# Shaping a minibinder for a BTB domain

The target is the BTB domain of Xenopus laevis BTB/POZ domain-containing adapter for CUL3-mediated RhoA degradation protein 2.

Target sequence: KYIRLNVGGCLYYTTVQVLTRHDTMLKAMFSGRMEVLTDKEGWILIDRCGKHFGSILNYLRDDTIALPK

Starting minibinder: SGVISKKQLKSTIKKQGKKAKSDEKLVDKMFDKIVKELGEDDDEFDIDDVADVIVDHQDEFGDLSKLLYPHLLLLQFQ

Backbone model:
Amino acid sequence: KYIRLNVGGCLYYTTVQVLTRHDTMLKAMFSGRMEVLTDKEGWILIDRCGKHFGSILNYLRDDTIALPK
Amino acid sequence: SGVISKKQLKSTIKKQGKKAKSDEKLVDKMFDKIVKELGEDDDEFDIDDVADVIVDHQDEFGDLSKLLYPHLLLLQFQ
């Protein structure tokens, strides 16, 4: 399942599988245990600064770090 | 809430330094760099600001930066 995330105004596309791969708050949010806020267009709203969220997603995908330049 | 205390920051750097087998001097150097850049008188720091400093100085701190950066960011989601 492909989902759309709005993290503090930064837009991301990912899967539930990526978000639940590690034991984090993201796993709790997307394992069906918590309700998440969704806007009318289908964006799931995460009220956090999204500047480094892309790096978080890459870590969840690959277990590796790509520090941005 | 997306912030980390000065004490928690130092503890976190030490833990990742042990994993990276970094010399304690390097650990102290990174801590001092972050505090100096963000405000020596502050007791709390925005995690995204700390991450910015880590990225800006990653060549200096090598593997310590590579371990610290994701760990720090993930604290926001624990």
């Amino acid at each position: 399942k492909y989902i759309r995330l709005n993290v503090g105004g930064c837009l991301y596309y990912t899967t539930v599988q990526v978000l639940t791969r590690h034991d984090t708050m993201l796993k709790a949010m997307f394992s069906g245990r918590m309700e998440v806020l969704t806007d009318k267009e289908g964006w799931i709203l995460i009220d956090r600064c999204g500047k480094h969220f892309g790096s978080i997603l890459n870590y969840l995908r690959d277990d590796t770090i790509a520090l941005p330049k | 809430s997306g912030v980390i205390s000065k004490k928690q920051l130092k503890s976190t750097i030490k833990k990742q330094g042990k994993k990276a087998k970094s010399d304690e001097k390097l650990v102290d150097k990174m801590f001092d760099k972050i505090v100096k850049e963000l405000g020596e008188d502050d007791d709390e720091f925005d995690i995204d600001d700390v991450a910015d400093v880590i990225v800006d100085h990653q060549d200096e701190f090598g593997d310590l930066s590579k371990l610290l950066y994701p760990h720090l960011l993930l604290l926001q989601f624990q």

Every structure and binding effect here is a computer prediction, not a measurement.

## Around target H52

The first step makes three substitutions in the binder: A51R, V55L and Y69S. Binder A51 rests against target H52, and V55 against target P68. Y69 hydrogen-bonds to target H52 and S55 and touches target L67 and P68. The result is a predicted loss, so the starting design remains the baseline. No reliable binding arrangement emerges. Serine probably cannot fill the space of the tyrosine ring, though either larger residue could also interfere.

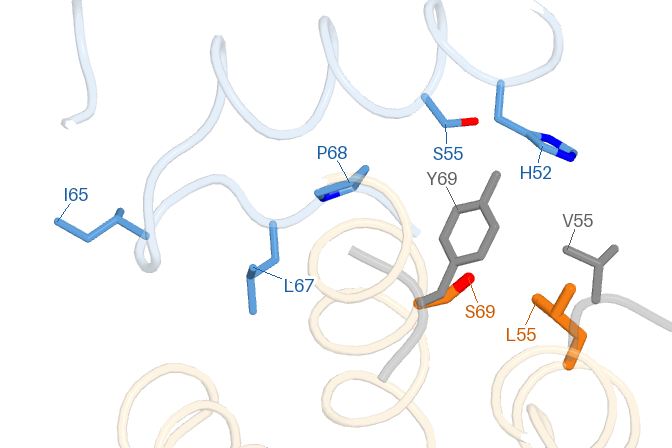
Binder Y69S and V55L, with old side chains in gray, new ones in orange, and target H52, S55, I65, L67 and P68 in blue. In every panel, a dashed line is a polar contact in that particular model; some don't hold up in repeat predictions, and the text doesn't count them.

D48N removes the charge from a helix 3 residue that lies against target C49 and H52. Predicted binding holds level, and the baseline stays. Asparagine touches the same pair, suggesting that the charge matters little here.

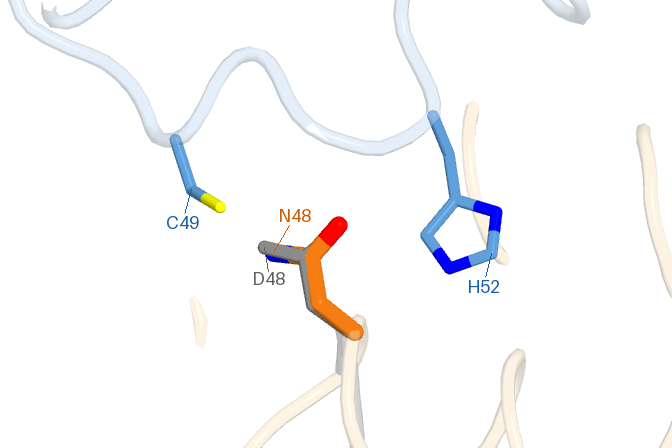
Binder D48N beside target C49 and H52.

## Helix 4 and the target's hydrophobic surface

L74I reshapes a binder side chain that touches target Y59. The prediction is essentially unchanged, so leucine stays. Isoleucine meets the same tyrosine, and moving the branch point apparently adds nothing.

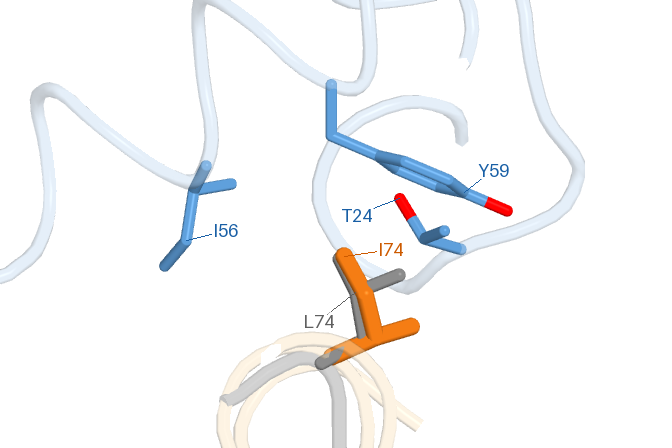
Binder L74I near target T24, I56 and Y59.

F77Y adds a hydroxyl to a binder ring nestled among target L26, F53 and I56, where the two backbones share a hydrogen bond at target M25. This brings a predicted gain and becomes the baseline. Tyrosine keeps those contacts and also reaches target R48. Its polar tip plausibly suits a site where hydrophobic surface borders an arginine.

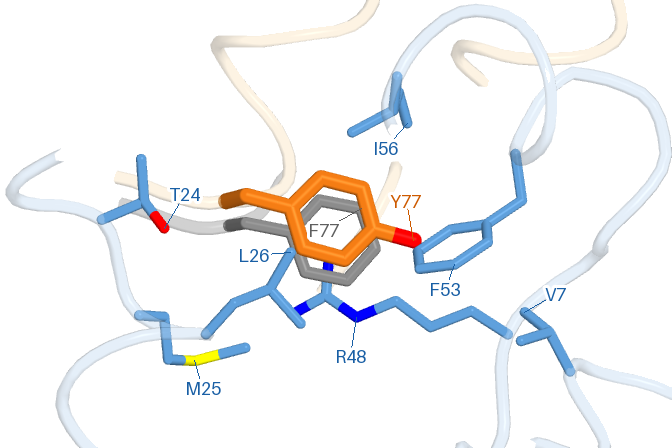
Binder F77Y among target M25, L26, R48, F53 and I56.

The next step combines D48N, L67K and P70I. Binder D48 touches target C49 and H52, binder L67 has no lasting target contact, and P70 touches target I65. A large predicted gain follows, and all three are carried forward.

N48 keeps the same partners and K67 stays off the interface, but I70 spans target Y59 and I65. Binder K66 picks up a contact with target I65 as Y69 loses one. Isoleucine may supply more hydrophobic surface and a more regular helix than proline. D48N was neutral earlier, but this step cannot separate P70I from L67K.

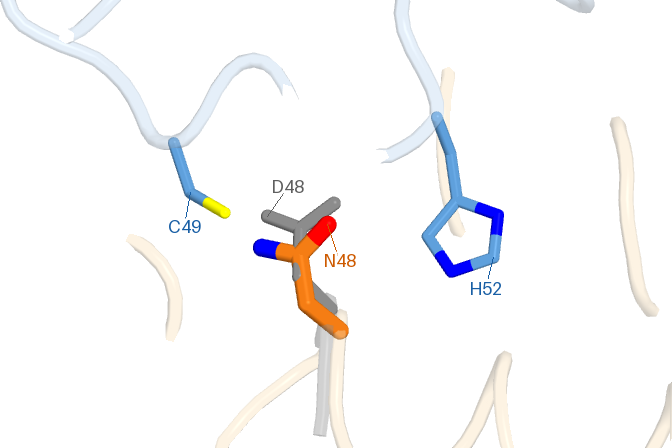
Binder D48N with target C49 and H52.

N48D, I70K and Y77F come next. Binder N48 meets target C49 and H52, I70 meets target Y59 and I65, and Y77 sits among target L26, R48, F53 and I56. Together they give a predicted loss and are dropped. The old partners all remain, while D48 adds target K51, including a hydrogen bond to its backbone, and F77 adds target I46. Contacts alone do not explain this result, but a charge on hydrophobic surface or the missing hydroxyl might.

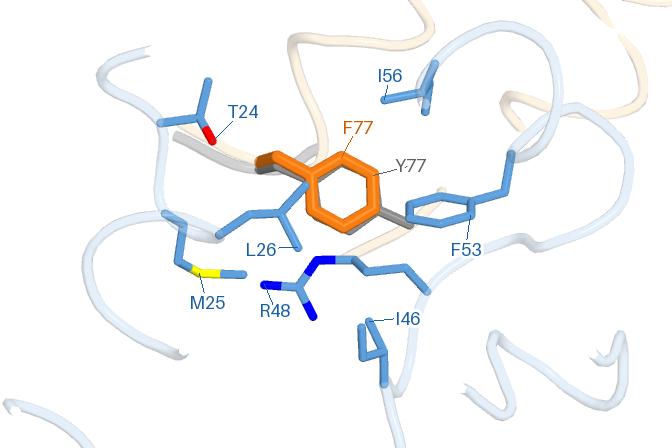
Binder Y77F among target L26, I46, R48, F53 and I56.

S65W, K66M and Y77V all alter helix 4. Binder S65 grazes target L67, K66 lies along target I65 and L67, and Y77 occupies the site by target F53. The predicted loss is large, and the baseline stands. The binder docks differently, with W65 on target I56 and Y59, M66 on a patch including target H22 and L60, and V77 only brushing target I46. Removing the ring while adding hydrophobic groups elsewhere may encourage this poorer fit.

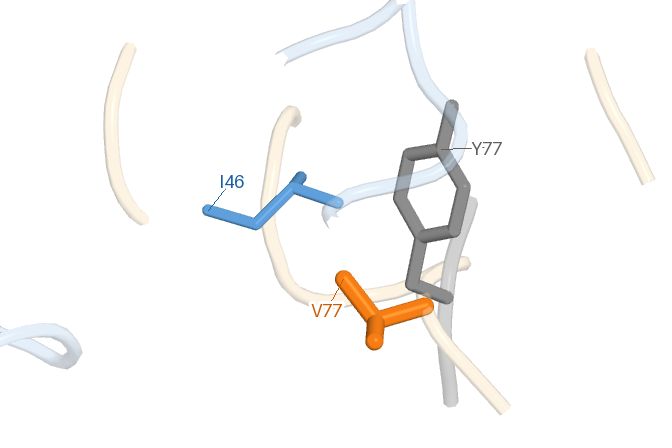
Binder Y77V near target I46, with the old binder overlaid on the new pose.

## The binder's outer positions and the patch at target Y59

K15A shortens a helix 1 residue that has no persistent contact with the target. The predicted effect is neutral, and lysine is retained. Alanine finds no partner either, as expected away from the interface.

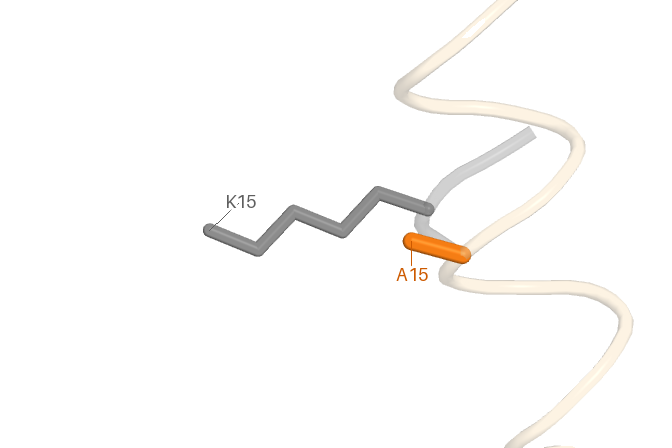
Binder K15A, with no target residue close enough to draw.

Another step joins I13T and D42K, both off the interface, with I70K, at the binder's contact with target Y59 and I65. It ends in a predicted loss and is set aside. K70 still touches both, and T13 and K42 make no stable target contacts. Lysine at 70 has now featured in two losses, which suggests that this patch dislikes charge, although I13T could also weaken the binder's fold.

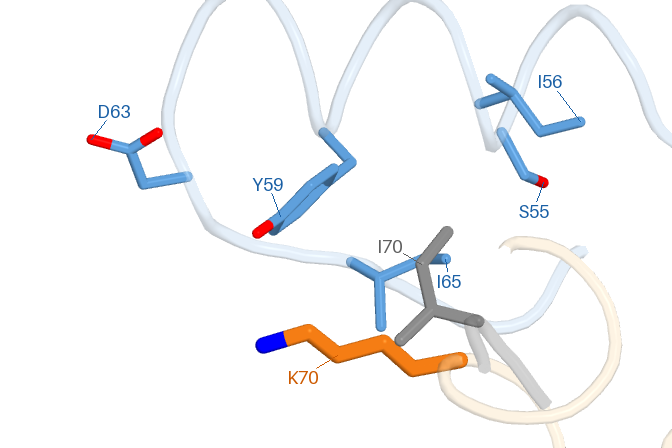
Binder I70K near target I56, Y59, D63 and I65.

V55K, Q58W and I70Y enlarge three binder side chains. V55 touches target P68, Q58 touches target L67 and hydrogen-bonds to the backbone of target P68, and I70 covers target Y59 and I65. The outcome is a large predicted loss, so none is kept. The binder can no longer be placed with confidence. Crowding is a plausible cause, but no single substitution can be blamed.

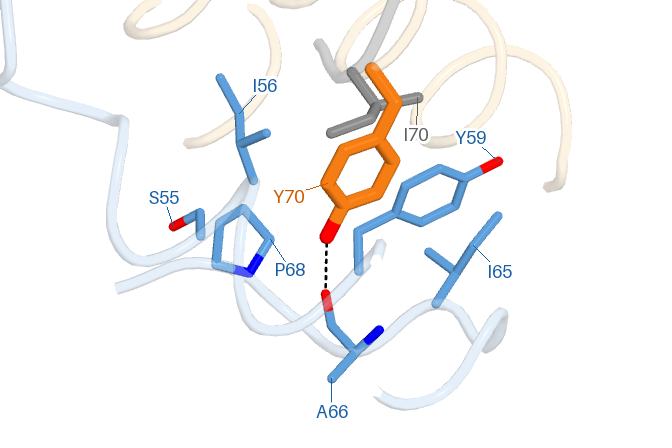
Binder I70Y near target S55, I56, Y59, I65 and P68.

D42A, S65A and L74M are tried together. Binder D42 sits in a loop off the interface, S65 skims target L67, and L74 touches target Y59. They yield a predicted gain, and all three enter the baseline. The alanines leave their contacts unchanged, while M74 reaches target I56 as well as Y59. Flexible methionine may fit where leucine and isoleucine fall short, though A65 could also help by stabilizing the helix.

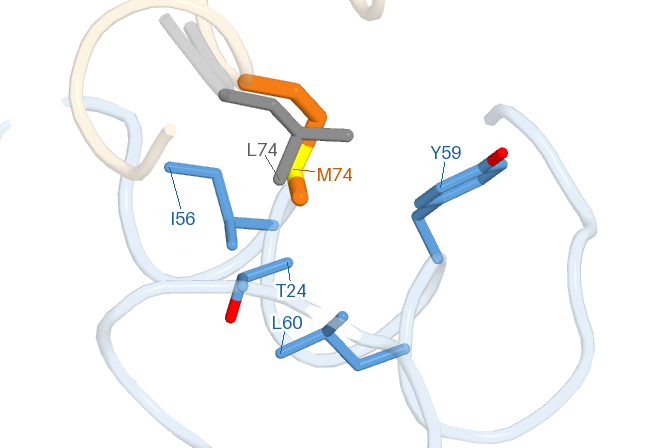
Binder L74M near target T24, I56, Y59 and L60.

## Where helices 3 and 4 meet the target

N48D, A51V and L73A each change a binder residue that touches target H52. N48 also meets target C49, and L73 target I56. A large predicted loss leaves the baseline in place. V51 still touches target H52, but A73 keeps only target I56, D48 disengages, and binder D52 loses its hydrogen bond to the histidine. New contacts from binder I70 and Y77 do not compensate. Trimming the leucine probably leaves a gap that unsettles its neighbors.

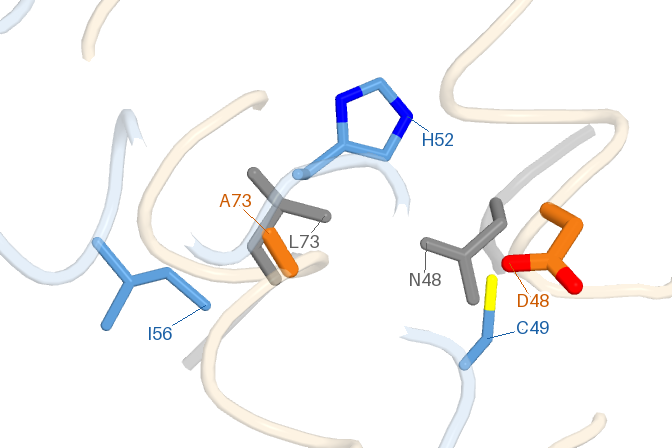
Binder L73A and N48D around target C49, H52 and I56.

Next come D49K, M74I and Y77F. Binder D49 has no regular target partner, M74 bridges target I56 and Y59, and Y77 lies by target R48 and F53. This is a predicted loss, and the set is discarded. K49 stays clear and F77 keeps the tyrosine's contacts, but I74 no longer reaches target I56. The shorter reach and the absent hydroxyl may both contribute.

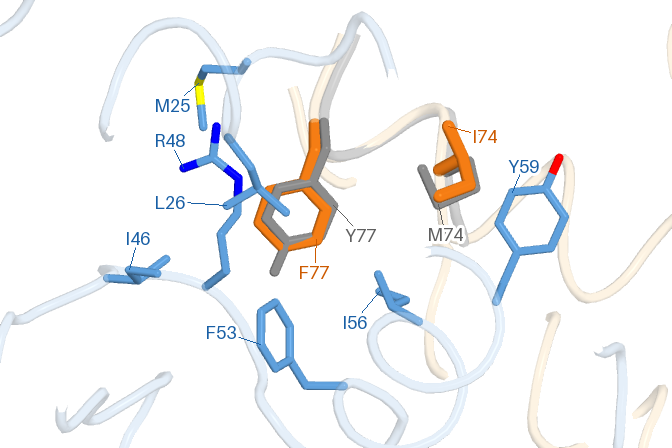
Binder Y77F and M74I with target L26, R48, F53, I56 and Y59.

N48S, A65L and Q78Y follow. Binder N48 rests on target C49 and H52, while A65 and Q78 make only glancing contact with target L67 and M25, respectively. The step produces a large predicted loss and is not retained. S48 merely brushes target C49, K51 and H52, L65 still just grazes target L67, and Y78 settles against target T24. Serine may be too short to preserve the packing, though its effect is not isolated.

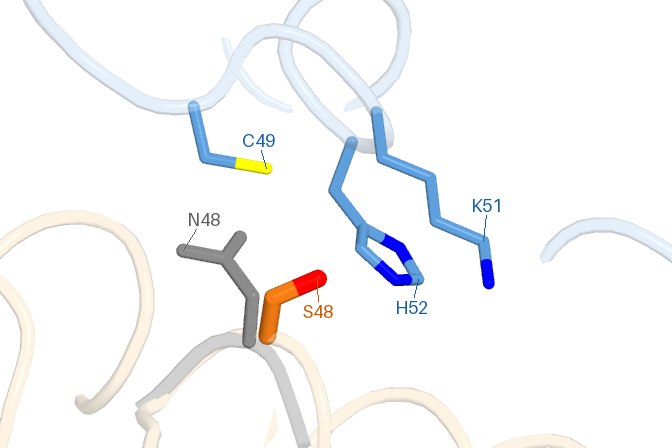
Binder N48S beside target C49, K51 and H52.

## Helix 1 and the target's I65 to P68 loop

S11K adds a charge at a binder position with no sustained target contact. Predicted binding is about the same, so serine stays. The lysine does not engage the target either, which likely explains the indifference.

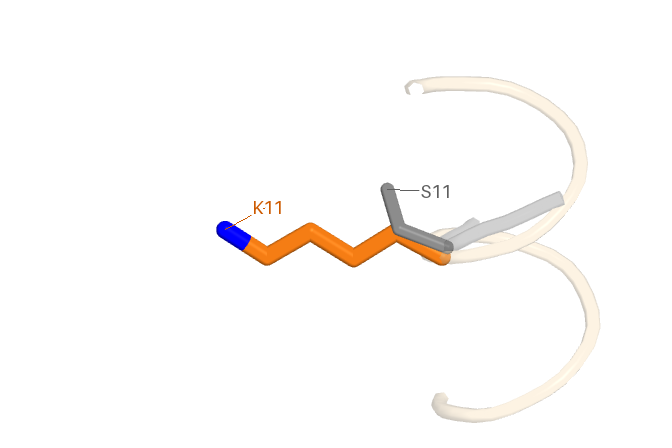
Binder S11K, with no target residue near enough to show.

Q58N, K66H and I70Q alter residues facing the target loop. Binder Q58 contacts target L67 and the P68 backbone, K66 lies on target I65 and L67, and I70 on target Y59 and I65. The baseline is kept after a large predicted loss. N58 loses the hydrogen bond to target P68. H66 gains one to the backbone of target I65 but leaves target L67, and Q70 keeps the same neighbors. Shorter reach at 58 and a polar amide at 70 are plausible costs.

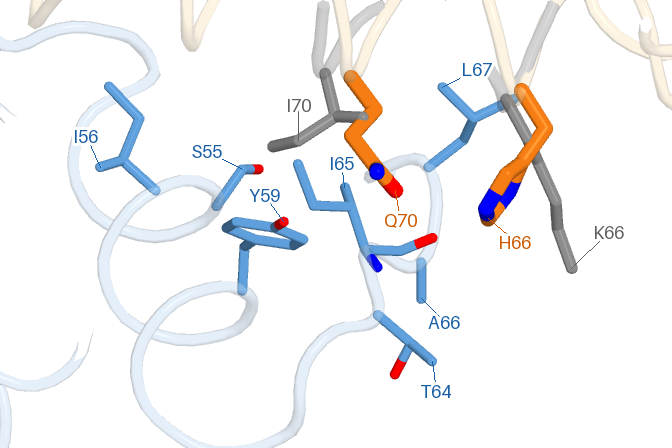
Binder I70Q and K66H near target Y59, T64, I65 and L67.

Q8E, K66L and Y77F change a binder residue off the interface, the lysine on target I65 and L67, and the ring by target R48 and F53. The predicted loss is large, and none carries forward. E8 remains unengaged, and L66 and F77 keep their predecessors' partners. Elsewhere, binder M74 slips off target I56 and Y69 gains target I65. Such small shifts do not account for the size of the loss.

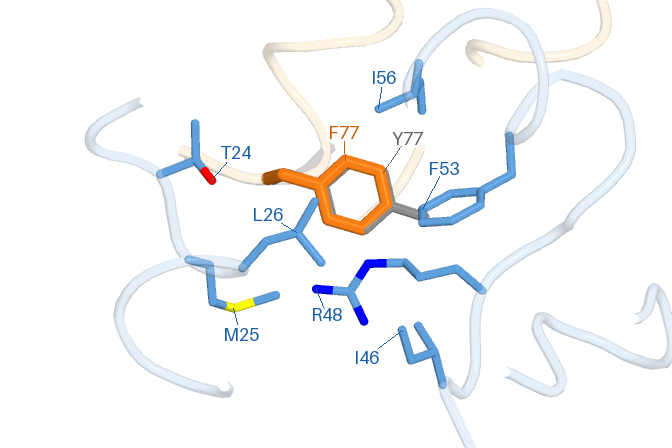
Binder Y77F with target M25, L26, R48, F53 and I56.

## The whole interface

The best design carries D42A, D48N, S65A, L67K, P70I, L74M and F77Y. It shows a large predicted gain over the start, with a confidently modeled interface.

Final sequence: SGVISKKQLKSTIKKQGKKAKSDEKLVDKMFDKIVKELGEDADEFDINDVADVIVDHQDEFGDLAKKLYIHLLMLQYQ

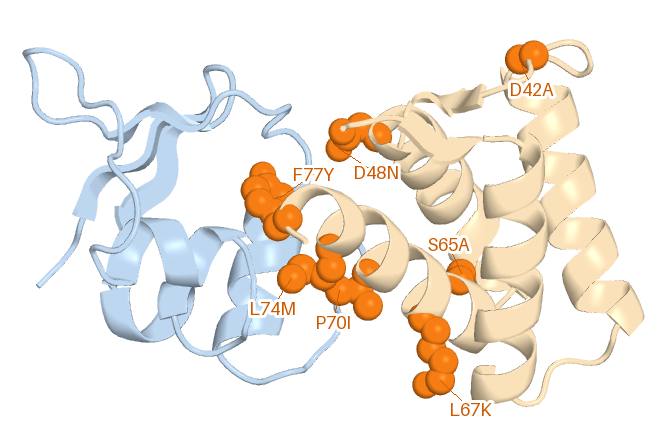
The final complex, with the target in pale blue, the binder in pale orange and side chains that differ from the start as orange spheres.

The predictions favor a hydrophobic face on binder helix 4: I70 on target Y59 and I65, L73 on target H52 and I56, and a long, flexible M74 on target I56 and Y59. Tyrosines flank it, with Y69 hydrogen-bonding to target H52 and S55, and Y77 among target L26, R48, F53 and I56. Only F77Y gives a predicted gain in isolation, so the other preferences are inferred from contacts and combined substitutions.

Around that face, the favored design keeps N48 and a small A51 beside target H52, and an acidic D52 in a salt bridge with target K51. Binder V55, Q58 and K66 hold the target loop through a compact hydrophobic group, a hydrogen-bonding amide and a long aliphatic stem.

The predictions argue against small residues at binder positions 69, 73 and 77, phenylalanine in place of Y77, and charged, polar or bulky aromatic residues at 70. The lone substitutions tried on helix 1 make little predicted difference.